Nanobody variants against an exo-alpha-sialidase from Bacteroidota

Target, exo-alpha-sialidase from Bacteroidota (possibly a single domain of it): MPIMINRGKEMLRISPKDSKKIEYSTNQGRTWIVRYSGSSNTGAFSDLMDAGKEILGTTDKGLYYSTNDGRTWICRKRG
Starting nanobody: DVQLVESGGGLVQPGGSLRLSCAASESISSFSFLAWYRQGPGEQRELVAVILDDHEKYYADSVKGRFTISRDNAKNMVYLLMSNLRPEDTAVYYCNRADHTPWGQGTQVTVSS

Modelled complex:
Amino acid sequence: MPIMINRGKEMLRISPKDSKKIEYSTNQGRTWIVRYSGSSNTGAFSDLMDAGKEILGTTDKGLYYSTNDGRTWICRKRG
Amino acid sequence: DVQLVESGGGLVQPGGSLRLSCAASESISSFSFLAWYRQGPGEQRELVAVILDDHEKYYADSVKGRFTISRDNAKNMVYLLMSNLRPEDTAVYYCNRADHTPWGQGTQVTVSS
Repeated sequence: MPIMINRGKEMLRISPKDSKKIEYSTNQGRTWIVRYSGSSNTGAFSDLMDAGKEILGTTDKGLYYSTNDGRTWICRKRG
Repeated sequence: DVQLVESGGGLVQPGGSLRLSCAASESISSFSFLAWYRQGPGEQRELVAVILDDHEKYYADSVKGRFTISRDNAKNMVYLLMSNLRPEDTAVYYCNRADHTPWGQGTQVTVSS
């Protein structure tokens, strides 16, 4: 089961087809749309955490965060 | 391979407190971050707290203000102090370092009236 978080009006998940991607759903997981297509810099996600003001993501490149609902990801800590 | 062994769980009433411990088999001082996860009955494992090597901390919104993560590098220990516990905190709790450390057996926390 892919890792996902429920943020109320939408859900976010690590794509089961490509772990570099983040997808969202506005219909309780019935359909999913790519929100973040990934990059070599962010790498492959393993976990997500809804920390309120930000979302944390762990990847094979380190710890990343997003302040815009998973649209862009900034490195907090490499490795 | 580093081993992380969880302990300190138990049965507690709502509003109660517990301190979970995570003992590492090797030095943790060079680990860039460590984390606590939990998995409730029929639920996926979720990340609940993260502590970095500079002791910066992040919490899932569902536990913010109630849980405190800390690390003691000299003792190779990570802790999760849980207060004001609720039935929805019932889960097996695990510590890990960013998905590449073998998962331990976890420690069961049960919050019930």

The structures and the changes in binding described here were all computed, the latter from how well a structure prediction model rated each variant's interface, and nothing was measured. Residues are numbered sequentially along each chain, not by an antibody scheme.

The first variant carried D53G/D54E/E56L, three mutations in CDR2 of the starting nanobody. Predicted affinity decreased sharply, and the start remained the current lead. In the start, binder Asp53 formed a salt bridge with target Lys77 and Asp54 formed one with target Arg76, while Glu56 only grazed Arg76. The model could not place the variant with confidence, so its new contacts cannot be read. Losing negative charge opposite two basic residues probably hurt, though the three mutations cannot be separated.

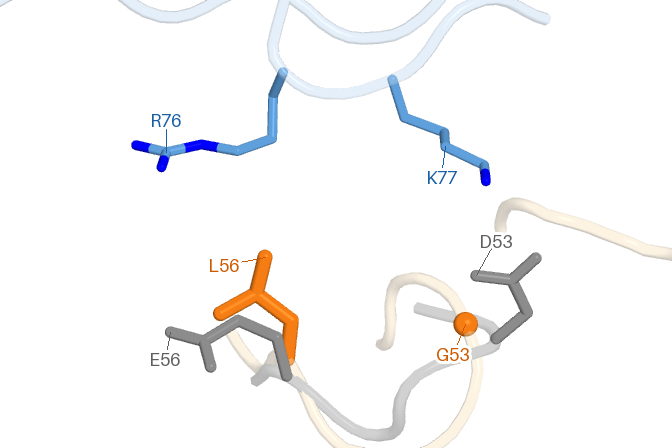
Close-up of D53G and E56L, with the old side chains in gray, the new ones in orange and target residues Arg76 and Lys77 in blue. Each close-up shows one of several predicted models, with close polar atoms joined by dashes; the text follows the consensus of the predictions, so the two can differ.

The next variant, F33Q/D99G, changed CDR1 and CDR3 together. Predicted affinity increased, making it the current lead. Phe33 had packed against target Thr58 and Leu63; the side chain of Gln33 instead hydrogen-bonded to the backbone of target Gly79. Asp99 had lightly touched target Ser46 and Asp47, and Gly99 made no lasting contact. Around them, Tyr58 gained packing on Leu63 and Asp61 on Ala51, while Asp54 lost its salt bridge with Arg76. One possible benefit was removing an acidic side chain from beside the acidic Asp47, but the pair was tested only together.

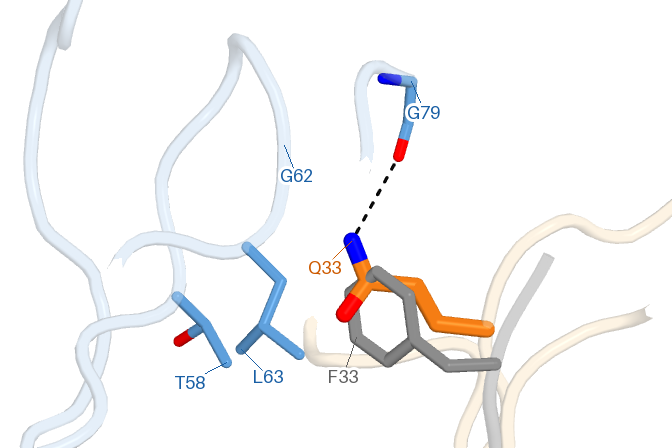
Close-up of F33Q with target residues Thr58, Gly62, Leu63 and Gly79.

L52I/Y59F followed, both in CDR2. Predicted affinity decreased sharply, and the current lead stayed. Leu52 had packed on target Leu63 and Lys77, and Tyr59 had brushed Met49 and Ala51. No trustworthy placement came out for the variant. Both mutations were modest, keeping a greasy side chain at 52 and an aromatic ring at 59, so the contacts do not explain so large a drop.

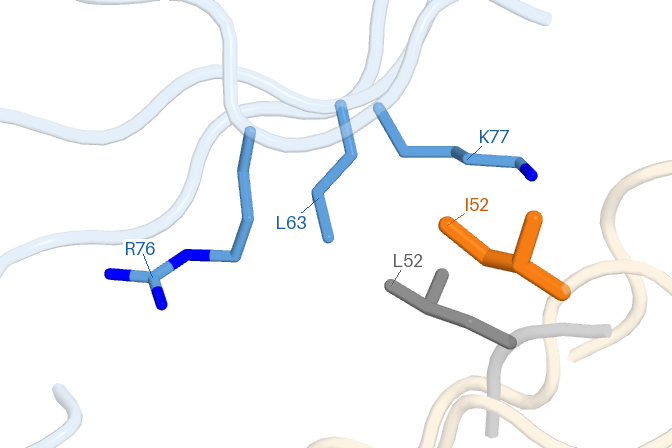
Close-up of L52I with target residues Leu63, Arg76 and Lys77.

L52D was then tried alone. Predicted affinity again decreased sharply, and the mutation was not kept. The model once more gave no reliable placement, so whether Asp52 reached Lys77 is unknown. What the lead stood to lose was leucine's packing on Leu63, which a charged side chain would be expected to replace poorly. With only one mutation, the drop belongs to L52D, at least in this background.

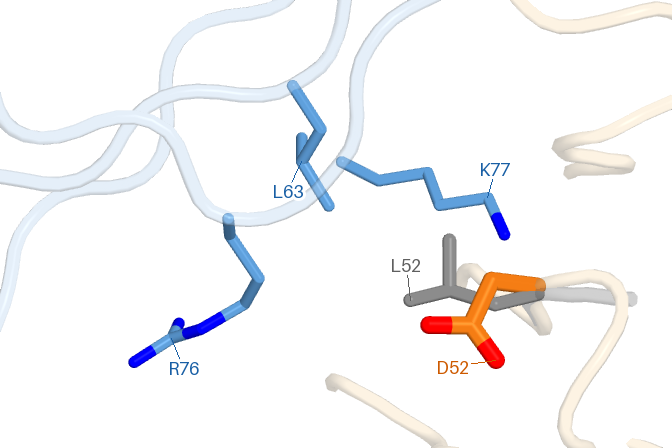
Close-up of L52D, laid onto the earlier design's pose, with target residues Leu63, Arg76 and Lys77.

Y58K/Y59N changed two neighboring CDR2 tyrosines. Predicted affinity decreased, and the lead was unchanged. Tyr58 had packed on target Leu56, Leu63 and Arg76. Lys58 kept the contacts with Leu56 and Arg76 and added a salt bridge with target Glu54, but lost Leu63. Binder Glu56 also gained a salt bridge with Arg76. Residue 59 touched Met49 and Ala51 only lightly before and after. The new positive charge close to Arg76 may have outweighed the gains.

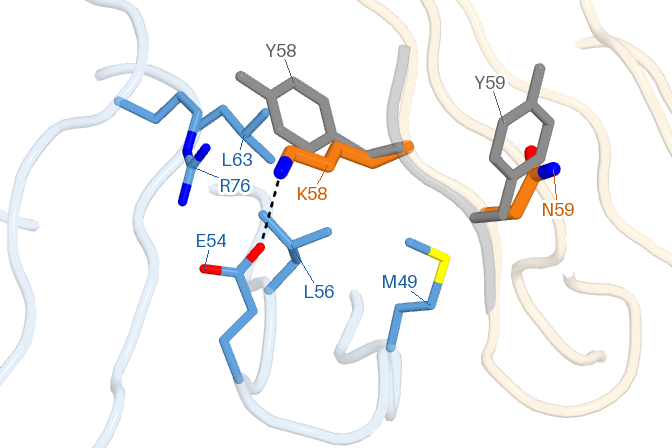
Close-up of Y58K and Y59N with target residues Met49, Glu54, Leu56, Leu63 and Arg76.

A98P was a single mutation in CDR3. Predicted affinity increased greatly, and this variant became the current lead. Residue 98 packed on target Thr58 both before and after, so the listed contacts do not account for the size of the gain. Proline is more rigid than alanine, and it may have helped hold the loop in a shape suited to binding.

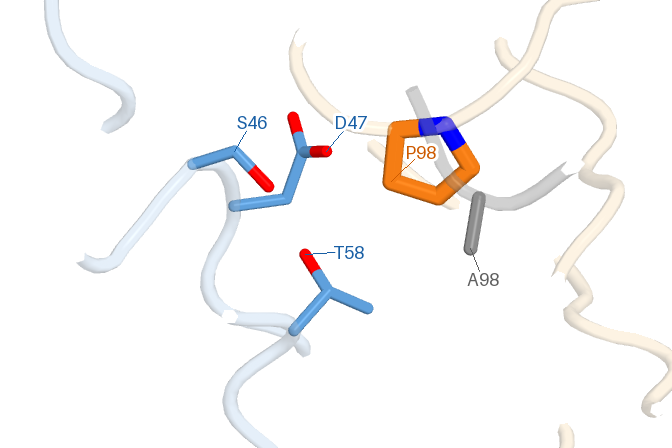
Close-up of A98P with target residues Ser46, Asp47 and Thr58.

S32G/P98I paired a CDR1 mutation with one at the new proline. Predicted affinity decreased, so Ser32 and Pro98 were retained. The side chain of Ser32 had hydrogen-bonded to the backbone of target Gly79; Gly32 merely grazed Lys77. Ile98 still packed on Thr58. Elsewhere, Gln33 exchanged its hydrogen bond with Gly79 for packing on Lys77, Tyr58 gained a hydrogen bond to Arg76, and framework Tyr37 lost both its hydrogen bond to Asp47 and its packing there. Isoleucine lacks proline's rigidity, which may have mattered since the contact with Thr58 survived.

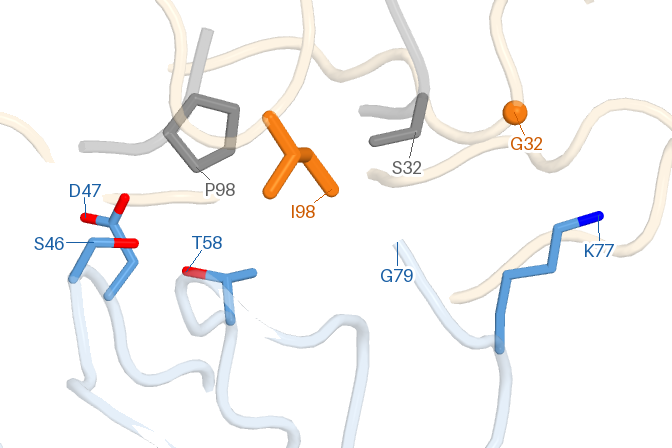
Close-up of S32G and P98I with target residues Ser46, Asp47, Thr58, Lys77 and Gly79.

Q33F, tested alone, put phenylalanine back in CDR1. Predicted affinity decreased sharply, and Gln33 stayed in the lead. The glutamine side chain had hydrogen-bonded to the backbone of target Gly62 and Gly79. Phe33 packed on Gly62, Leu63 and Lys77 instead. Ser32 moved its hydrogen bond from the backbone of Gly79 to that of Arg78 and packed on Lys77, while Tyr58 lost Leu63 but gained a hydrogen bond to Arg76. The bulky ring may have crowded other binder side chains around Leu63.

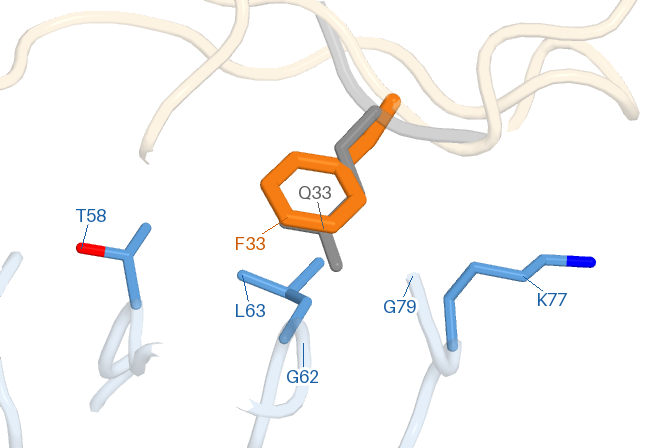
Close-up of Q33F, the old binder laid onto the new pose, with target residues Thr58, Gly62, Leu63, Lys77 and Gly79.

S32A/P98W/G99E altered CDR1 and two adjacent CDR3 positions. Predicted affinity decreased sharply, and none of the three was carried forward. Ala32 made no lasting contact, and Gln33 also lost its hydrogen bond to the backbone of Gly79. Trp98 gave up the packing on Thr58, touching Ser46 and Thr59 only lightly. Glu99 packed against target Asp60, where two like charges would be expected to repel. The separate effects cannot be told apart.

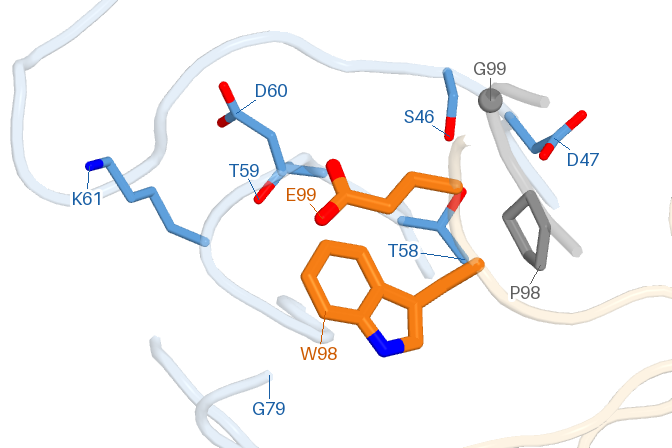
Close-up of P98W and G99E with target residues Ser46, Asp47, Thr58, Thr59, Asp60, Lys61 and Gly79.

S30G/Q33F revisited phenylalanine at 33 alongside a second CDR1 mutation. Predicted affinity decreased, though less than with Q33F alone, and the lead held. Residue 30 had no lasting target contact in either form, so the contacts do not explain the milder drop. Phe33 packed on Gly62 and Leu63, replacing glutamine's hydrogen bonds. Leu52 shifted from Leu63 to Arg76, Leu47 lost Asp47, and Ser32 again turned to Lys77 and the backbone of Arg78. Competition between Phe33 and Leu52 for Leu63 is a plausible cause.

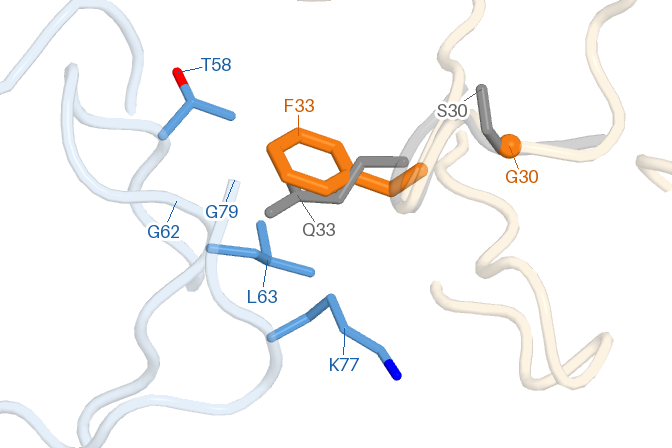
Close-up of S30G and Q33F, the old binder laid onto the new pose, with target residues Thr58, Gly62, Leu63, Lys77 and Gly79.

S32G was next examined by itself. Predicted affinity was essentially unchanged, and the current lead was kept. The hydrogen bond from the serine side chain to the backbone of Gly79 disappeared, and Gly32 made no lasting contact, so that bond seems to have contributed little here. This also suggests that P98I caused most of the drop in the earlier S32G/P98I variant.

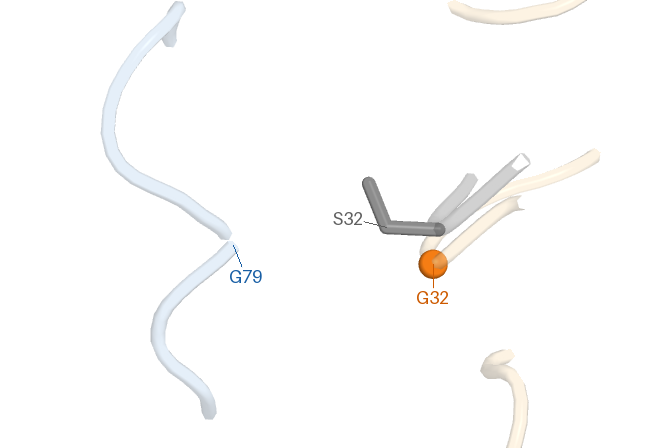
Close-up of S32G with target residue Gly79.

Q33T/Y59I combined CDR1 and CDR2 mutations. Predicted affinity decreased, and neither was adopted. Thr33 lost glutamine's hydrogen bonds to the backbone of Gly62 and Gly79 and found no lasting contact in their place, perhaps because its side chain is shorter. Ile59 grazed Met49 and Ala51 much as tyrosine had. Val50 gained packing on Met49, while Leu47 lost Asp47.

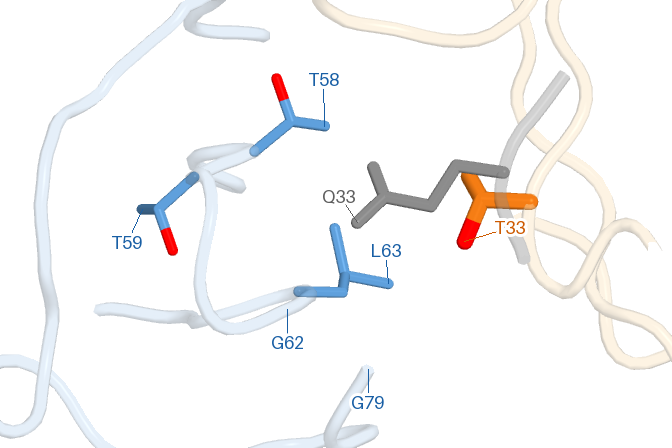
Close-up of Q33T with target residues Thr58, Thr59, Gly62, Leu63 and Gly79.

S29A/Q33F/L52D brought together two mutations already seen and a new one in CDR1. Predicted affinity increased, and this variant became the current lead. Phe33 packed on target Gly62, Leu63, Lys77 and Gly79, while Asp52 formed a salt bridge with Lys77 in place of leucine's packing. Ser32 lost its hydrogen bond to the backbone of Gly79, and residue 29 had no lasting contact before or after. Q33F and L52D had each failed to help alone, in slightly different backgrounds. Together, Phe33 may have covered Leu63 while position 52 was freed to offer charge to Lys77.

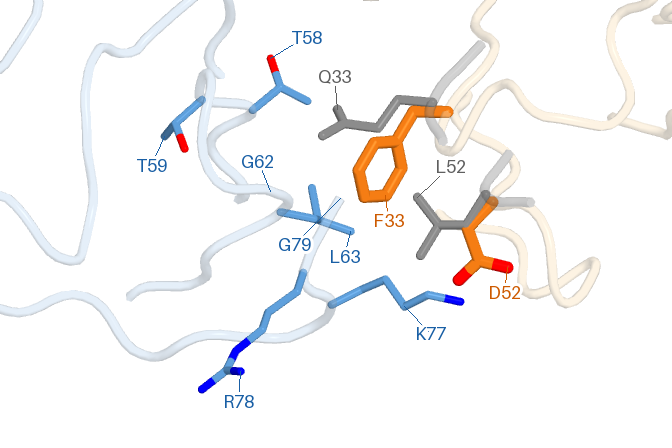
Close-up of Q33F and L52D with target residues Thr58, Thr59, Gly62, Leu63, Lys77, Arg78 and Gly79.

D53Y replaced a CDR2 acid with a large aromatic residue. Predicted affinity decreased sharply, and Asp53 was retained. Its salt bridge with Lys77 was gone, and Tyr53 only skimmed Thr58, Gly62, Leu63 and Lys77. The binder's pose shifted: Phe33 lost Lys77 and Gly79, Leu47 lost Asp47, and Val50 gained Met49. Tyrosine cannot supply the negative charge that had faced Lys77, and its bulk may have added to the disruption.

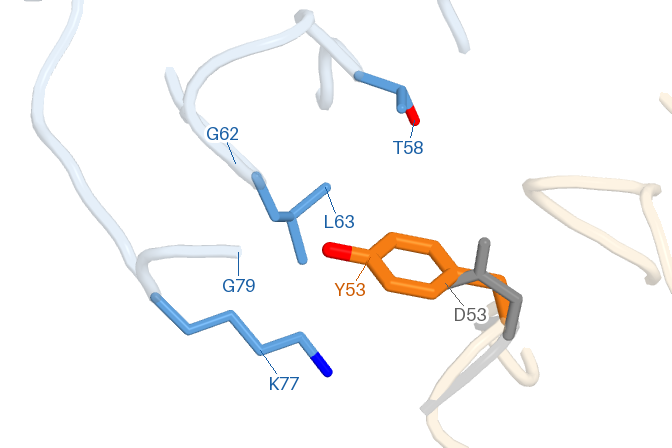
Close-up of D53Y, the old binder laid onto the new pose, with target residues Thr58, Gly62, Leu63, Lys77 and Gly79.

F33N/D52T/Y58R changed three contact positions at once. Predicted affinity decreased sharply, leaving the lead in place. Asn33 kept only Leu63 of phenylalanine's four partners. Thr52 packed on Lys77 but could not form a salt bridge. Arg58 paired with Glu54 and stayed on Leu56 and Arg76, yet lost Leu63 and set a like charge near Arg76. Val50 gained Leu56 and Leu63. Poorer charge matching on the basic side of the site probably contributed, but no single mutation can be blamed.

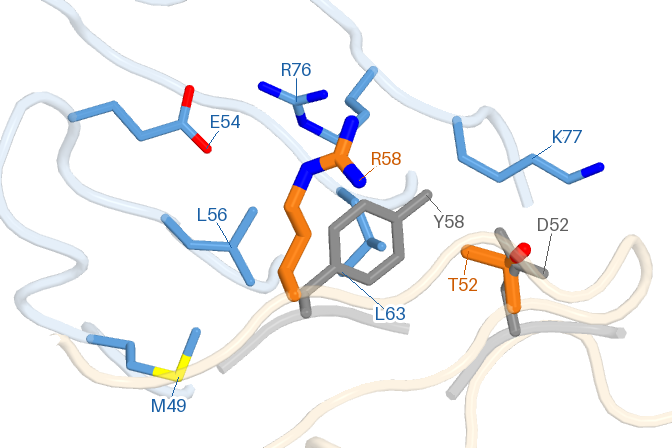
Close-up of D52T and Y58R with target residues Met49, Glu54, Leu56, Leu63, Arg76 and Lys77.

F33E/P98L/G99Q touched CDR1 and CDR3. Predicted affinity decreased sharply, and the lead stood. Glu33 retained only the contact with Leu63, and Ser32 lost its packing on Gly79. Leu98 still packed on Thr58, and the side chain of Gln99 gained a hydrogen bond to the backbone of Thr59. That gain did not compensate. A charged side chain at 33 suits greasy Leu63 poorly, which may be part of the reason.

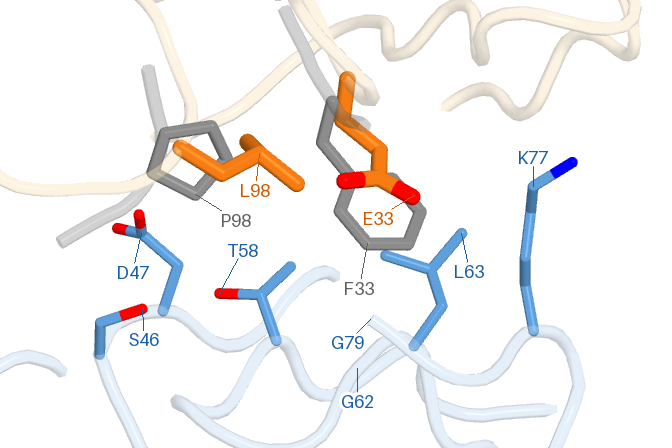
Close-up of F33E and P98L with target residues Ser46, Asp47, Thr58, Gly62, Leu63, Lys77 and Gly79.

The best design overall was therefore the S29A/Q33F/L52D variant. Relative to the start it carried S29A/L52D/A98P/D99G, with Phe33 restored, and its predicted affinity was far higher.

Final nanobody: DVQLVESGGGLVQPGGSLRLSCAASESIASFSFLAWYRQGPGEQRELVAVIDDDHEKYYADSVKGRFTISRDNAKNMVYLLMSNLRPEDTAVYYCNRPGHTPWGQGTQVTVSS

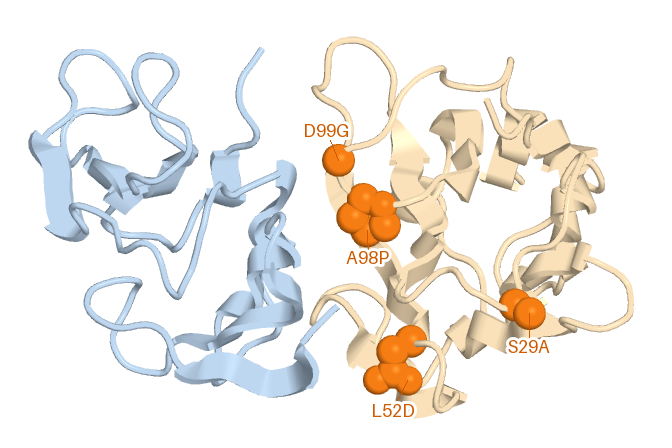
The whole final complex, with the target in pale blue, the binder in pale orange and the side chains that differ from the start as orange spheres.

The predictions favor a binder that sets acidic CDR2 side chains against the target's basic edge. In the final model, Asp52, Asp53 and Asp54 all formed salt bridges with Lys77. Asp53 has the clearest support, since D53Y alone cost much predicted affinity; Asp52 helped only alongside Phe33 and S29A. Beside this edge, Leu63 favors a greasy partner. Phe33 filled that role once position 52 was aspartate, whereas glutamine was better while 52 was leucine, so these two positions should be chosen together. Tyr58 also spanned Leu56, Leu63 and Arg76, and the variants with lysine or arginine there fared worse, though always with other mutations present.

In CDR3, proline at 98 is favored against Thr58. Its gain over alanine was isolated, and the isoleucine, leucine and tryptophan variants all lost ground, in combinations. Glycine at 99 looks sensible near Asp47 and Asp60, with the same caution about combined mutations. Ser32 seems free to vary, since glycine there cost nothing by itself in an earlier lead. The framework contacts of Tyr37, Gln44, Leu47, Ala60, Asp61 and Lys64 with the strand and loop around Asp47 to Gly52, and with Met4, were never mutated, so keeping them is the cautious choice, not a tested one. The things to avoid are positive charge near Arg76, added acid near Asp47 and Asp60, and the loss of negative charge facing Lys77.